Scientist: The target is a YfiR family protein from Lampropedia aestuarii: MGSQTDSGSVNSLHTPPPVAAAAASHNTRVLRYLVNGIIENARWPSSNADLKLCVAGSPALADNLQYTPLQNRYGTVVSQSINPQELAATLQSCSVLFIGQDTPQEIASQWVVSLHKWAIVTIWENPYECSSGTMICLYTSPAKIPTFDVNLDSVSRSGVVLNPMVLTLTNQMPSDLLPATNSP

The starting minibinder is: MEAFKGLSSKEKFLVDFAMRNWDPFLTKEEKKQILKMAKKIKRKHGIKQKSFDKALEKLEREIEE

Predicted complex (target, then binder):
């Protein structure tokens, strides 16, 4: 027998899920990583404590943000589901507003315009155009790793300082979040 | 900012940050990374604006302090 040590792990032996299901689960973890990283690179004028993530809409990826709180260096980020018809006053309590892709573009645009003075980080999933007013435009699909873009004009109006280190999130992604290469 | 026409939204964001202000909570390591990214953008697009060069020199001095 060779000198090779037993490197086997108990947790490596189950059958992987079908490729489409594994990609969706993986993309949910990447989405959470990106939203966490954006939050960790934001500084609100009042406090970085007791952050609240408001999620509008019900797409499957956004539902995970609604029900499984994020954990980061600021602690637990409290999640809250937002009905698209809710009053703007409810949205003023949010530290972050995540707008799911099923939210009508006209409603989302009206929210962003009404909220720009409240120091809220605004993230829009799959907007028709990133120029529509959120600080962050997040691009998701079942087949591709989520990516994002930053709207400078919206950041400048927001009252939130966004650290440019946010731009390194994708190229510094932990290796366990990268797509599986099907290593035998 | 018209001098930076052709930059992507992320590149405009980084250039604007480098030119306008620093966050007093940035670490030296973060400043080094920002400088590295800004120099890459300068090289990629052939930016020759004096105000941008002065901003990068200021950031280099802050890193050395």
């Amino acid at each position: 027998m060779g000198s090779q040590t037993d490197s086997g792990s108990v947790n490596s032996l189950h059958t992987p899920p079908p490729v489409a299901a594994a990609a969706a689960s993986h993309n949910t973890r990447v989405l959470r990583y990106l939203v966490n990283g954006i939050i960790e690179n934001a500084r609100w004028p009042s406090s970085n404590a007791d952050l609240k993530l408001c999620v509008a809409g019900s797409p499957a990826l956004a539902d995970n943000l609604q029900y499984t709180p994020l954990q980061n260096r600021y602690g637990t980020v409290v999640s809250q589901s937002i009905n698209p018809q809710e009053l703007a006053a409810t949205l003023q309590s949010c530290s972050v507003l995540f707008i799911g892709q099923d939210t009508p573009q006209e409603i989302a645009s009206q929210w962003v315009v009404s909220l720009h003075k409240w120091a809220i980080v605004t993230i829009w999933e799959n907007p028709y155009e990133c120029s529509s007013g959120t600080m962050i435009c997040l691009y998701t699909s079942p087949a591709k790793i989520p990516t994002f873009d930053v709207n400078l004009d919206s950041v400048s109006r927001s009252g939130v300082v966004l650290n440019p280190m946010v731009l390194t999130l994708t190229n510094q992604m932990p290796s366990d979040l990268l797509p599986a290469t099907n290593s035998p | 900012m018209e001098a930076f026409k052709g930059l992507s939204s992320k590149e405009k964001f980084l250039v604007d940050f480098a030119m306008r202000n620093w966050d007093p909570f940035l670490t030296k390591e973060e400043k080094k990374q920002i400088l590295k990214m800004a120099k890459k953008i300068k090289r990629k697009h052939g930016i020759k604006q004096k105000s941008f060069d002065k901003a990068l020199e200021k950031l280099e001095r802050e890193i050395e302090e």

Colleague: All structures and binding outcomes here are computed, not measured.

Scientist: In the binder's first helix, F17 rests against target P164. Is F17Q predicted to bind at least as well as the start?

Colleague: No, it falls short. Q17 still reaches P164, but a polar amide probably covers the proline ring less well than an aromatic face does.

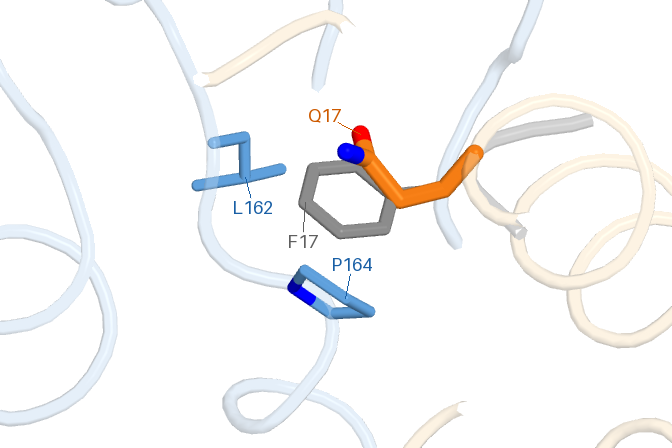
F17Q beside target L162 and P164, with the old side chain gray, the new one orange and target residues blue. These views use one predicted model apiece and draw its polar contacts as dashes; the text follows the consensus of the predictions, so the two can differ.

Scientist: Binder loop residue L26 only grazes target N163. What does L26I do?

Colleague: It enhances predicted binding and becomes the incumbent. I26 settles against N163, and binder F17 gains contact with target V161. Branching nearer the backbone may give the loop a snugger fit.

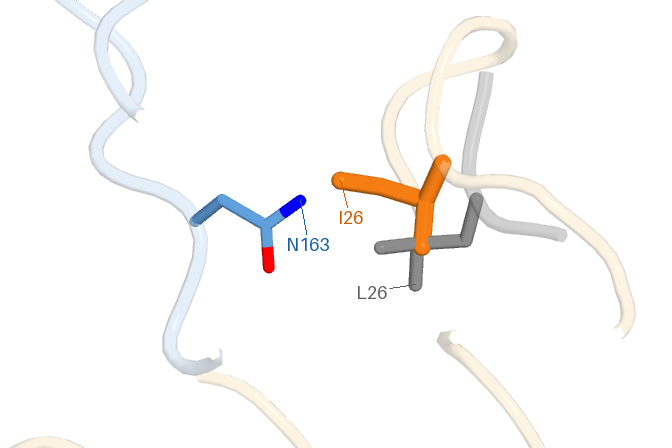
L26I beside target N163.

Scientist: Binder S9 brushes target D149 and V150, I26 meets N163, and M37, in the second helix, meets T168. Does S9D+I26E+M37Y hurt or help?

Colleague: It hurts badly in the prediction, leaving no reliable pose. D9 could repel target D149, and E26 puts charge at a packing position, but the edits can't be judged separately.

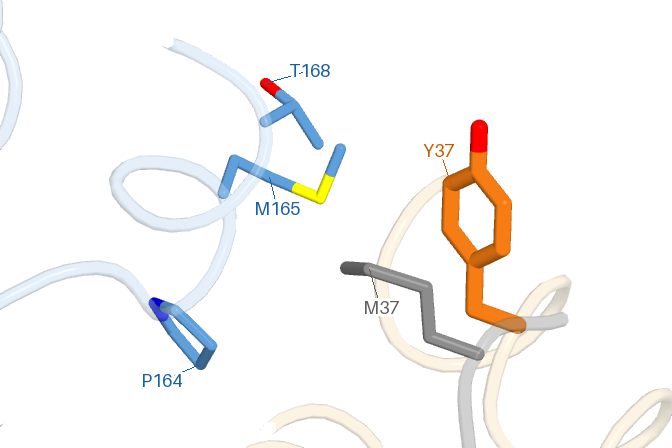
M37Y with target P164, M165 and T168.

Scientist: Binder F13, in the first helix, nestles among target V150, L162, P164 and L167. With F13W, is binding increased, decreased or unchanged?

Colleague: Sharply decreased, as modelled. W13 keeps those partners and adds L152 and V166, while binder E30 forms salt bridges with target R43 and R73. But binder L14, D16 and I26 lose touch with L167, L152 and N163, respectively. The larger ring seems to shift the binder out of its fit.

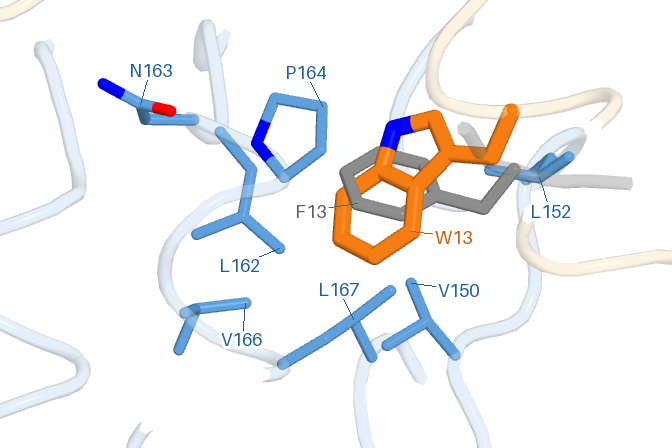
F13W among target V150, L152, L162, N163, P164, V166 and L167.

Scientist: Binder F13 fills that hydrophobic patch, D16 lies against target L152, and I26 against N163. Does F13Y+D16M+I26Y measure up to the incumbent?

Colleague: No, it is predicted to fall far short, with no dependable placement. Burying Y13's hydroxyl among nonpolar groups may be costly, though either other edit could contribute.

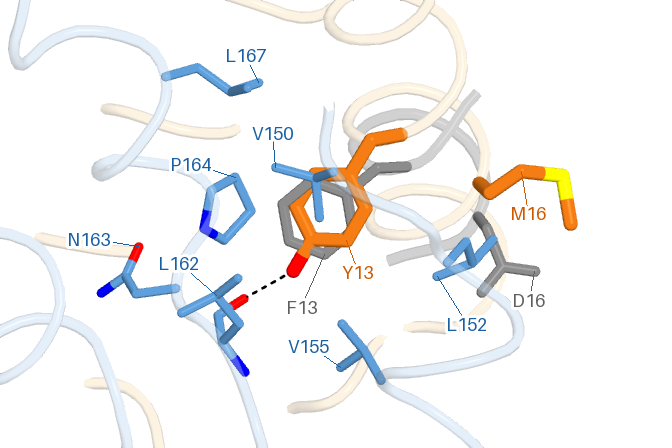
F13Y and D16M with target V150, L152, V155, L162, N163, P164 and L167.

Scientist: Binder M1 has no steady partner. K10 hydrogen-bonds to the backbone of target F148 and leans on L167, which F13 also touches. How does M1F+K10R+F13S affect binding?

Colleague: It severely impairs predicted binding, and the pose becomes uncertain. Serine would leave the hydrophobic patch largely uncovered, a plausible cause that isn't isolated here.

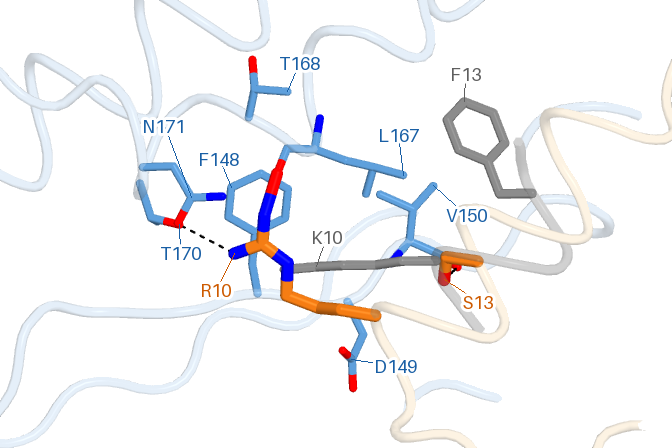
F13S and K10R with target F148, D149, V150, L167, T168, T170 and N171.

Scientist: Does K10L alone, at that same contact with target F148 and L167, hurt or help?

Colleague: It hurts greatly in the model, which finds no convincing pose. Leucine is hydrophobic like lysine's stem but lacks its reach and amino group, so the hydrogen bond to F148 probably matters.

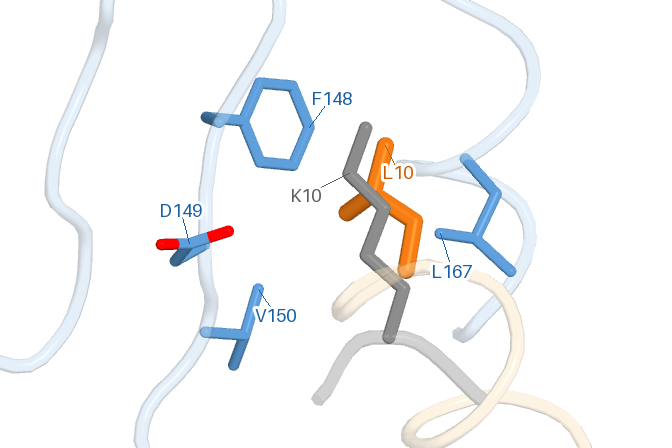
K10L with target F148, D149, V150 and L167.

Scientist: Along the binder's first helix, S9 skims target D149 and V150, D16 touches L152, and F17 touches V161 and P164. How would you classify binding with S9N+D16W+F17W?

Colleague: Increased, by prediction, so these edits join L26I in the incumbent. N9 hydrogen-bonds to D149, W16 spans L152 and S156, and W17 keeps P164 but not V161. Binder F13 also gains target V155. An amide suits the acidic D149, and broad rings likely bury more nonpolar surface, but no single edit can claim the gain.

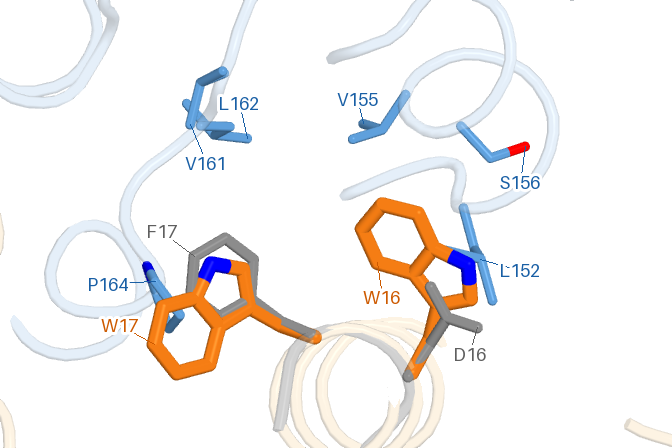
D16W and F17W with target L152, V155, S156, V161, L162 and P164.

Scientist: Binder L14 sits on target P164. D23, in the loop, forms a salt bridge with target R43 and touches V161. E30, in the second helix, hydrogen-bonds to N163 and touches M165. Does L14G+D23E+E30D clear the incumbent's bar?

Colleague: No, the prediction is far poorer, with no trustworthy pose. Glycine removes packing and may loosen the helix, while both acid swaps keep their charge but alter reach. Any of these could be responsible.

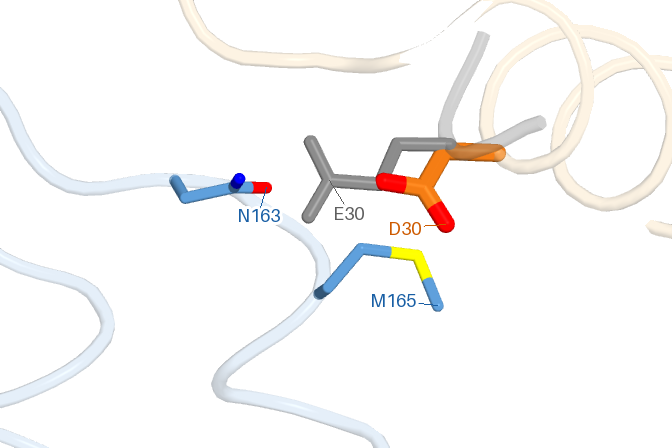
E30D with target N163 and M165.

Scientist: Binder N9 hydrogen-bonds to target D149, K12 hardly reaches L152, and I26 contacts N163. What does N9H+K12F+I26V do?

Colleague: It greatly impairs modelled binding. F12 now meets L152, and binder F25 gains target N41, A42 and N163. However, H9 touches D149 without the hydrogen bond, V26 pulls back from N163, and F13 loses V155. Those losses may outweigh the added packing.

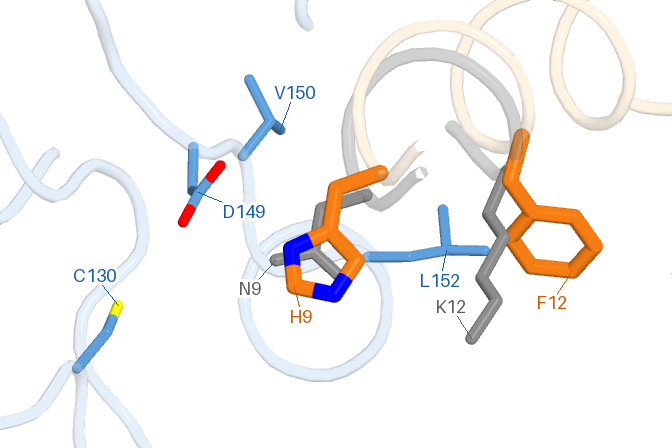
N9H and K12F with target C130, D149, V150 and L152.

Scientist: Binder W17 covers target P164, loop residue F25 lies against target R43, and E30 engages N163 and M165. Does W17V+F25E+E30I hurt or help?

Colleague: It is predicted to hurt badly, and no clear pose emerges. E25 could in principle pair with the arginine, but the design gives up aromatic surface and E30's hydrogen-bonding group together, which may be too much.

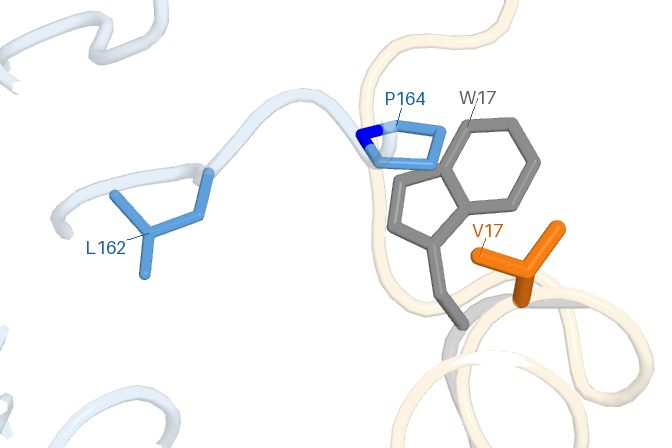
W17V with target L162 and P164.

Scientist: A18, in the binder's first helix, has no lasting target contact. Does A18V raise binding, lower it or leave it unchanged?

Colleague: It is essentially unchanged in the prediction, so A18 stays. V18 doesn't engage the target either, which probably explains the tolerance.

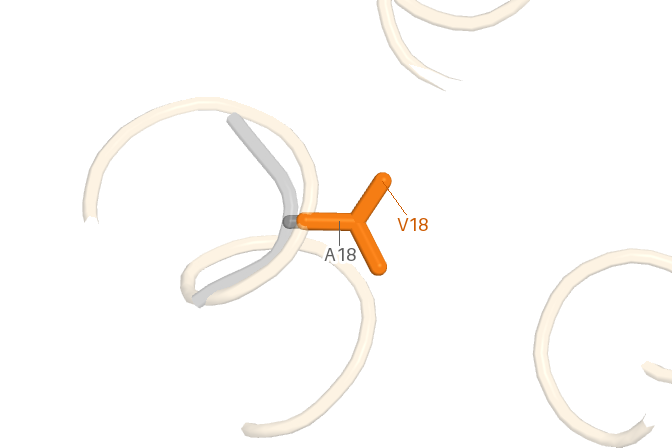
A18V, with no target residue close enough to draw.

Scientist: Binder N9 bonds to target D149, F13 sits among V150, V155, L162, P164 and L167, and I26 meets N163. Is N9A+F13H+I26V at least as good as the incumbent?

Colleague: No, its computed binding is far weaker and its placement unreliable. Alanine cannot make the side-chain hydrogen bond, histidine is polar for that patch, and valine has less reach. Their individual costs are unknown.

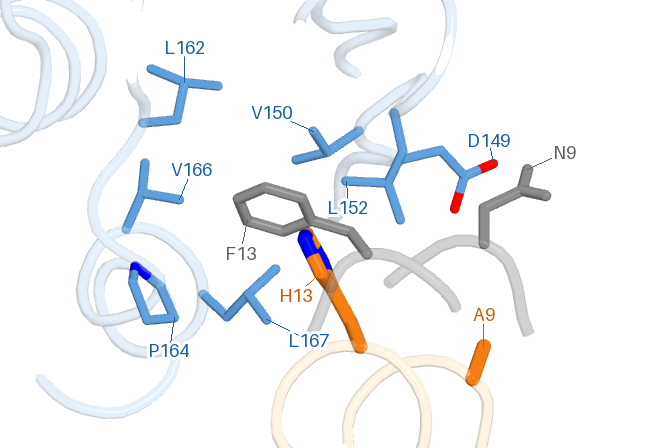
F13H and N9A with target D149, V150, L152, L162, P164, V166 and L167.

Scientist: K31, in the binder's second helix, makes no regular contact with the target. What is the effect of K31A?

Colleague: It strongly impairs predicted binding. A31 also stays clear of the target, so the contacts don't explain the drop.

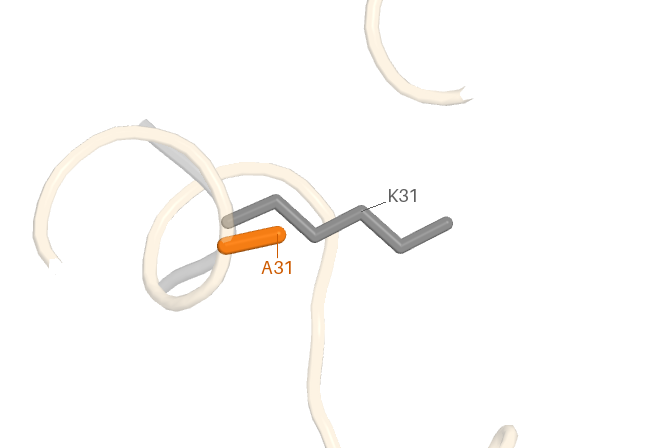
K31A, with no target residue near enough to show.

Scientist: The binder's own R43, in its second helix, and A55 and E64, in its third, all lack steady target contacts. Does R43K+A55G+E64N hurt or help?

Colleague: It helps predicted binding and becomes the incumbent. None of the new residues holds a target contact, so the reason is unclear, as is each edit's share.

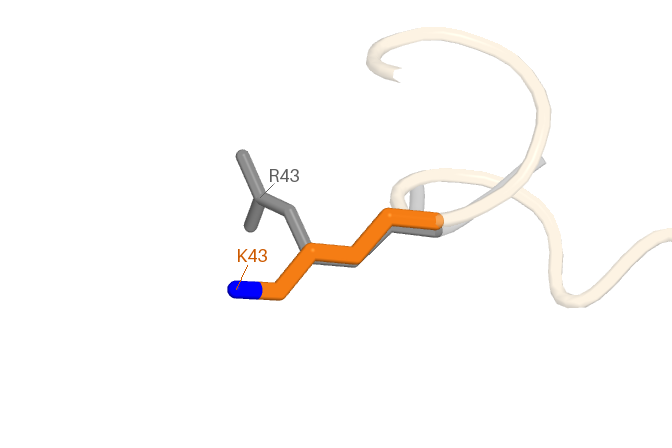
Binder R43K, with no target residue close enough to draw.

Scientist: Which design is best overall?

Colleague: That one, carrying S9N+D16W+F17W+L26I+R43K+A55G+E64N. It is predicted to bind far better than the start, with a confidently modelled interface.

Its sequence is: MEAFKGLSNKEKFLVWWAMRNWDPFITKEEKKQILKMAKKIKKKHGIKQKSFDKGLEKLEREINE

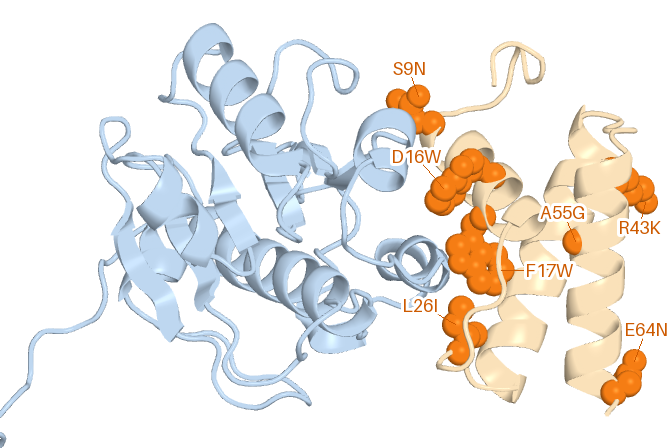
The final complex, with the target pale blue, the binder pale orange and side chains that differ from the start as orange spheres.

Scientist: What does this target want from a binder?

Colleague: The predictions favor a hydrophobic core with well-placed polar contacts around it. Binder F13 covers target V150, V155, L162, P164 and L167, and K10 bonds to the F148 backbone. L14 and an aromatic ring at 17 cover P164, while isoleucine at 26 fits against N163. The favored first helix also offers an amide at 9 to D149 and tryptophan at 16 to L152 and S156, though these arrived together with W17.

Other contacts are less individually tested. Binder D23 and F25 flank target R43, E30 and Q33 hydrogen-bond to N163 and Q172, and I34 and M37 lie along the helix bearing P164, M165 and T168.

The predictions argue against a bulkier ring at binder position 13, probably against polar residues there too, and against leucine at 10 or glutamine at 17. They also favor keeping K31, since a residue can matter without touching the target.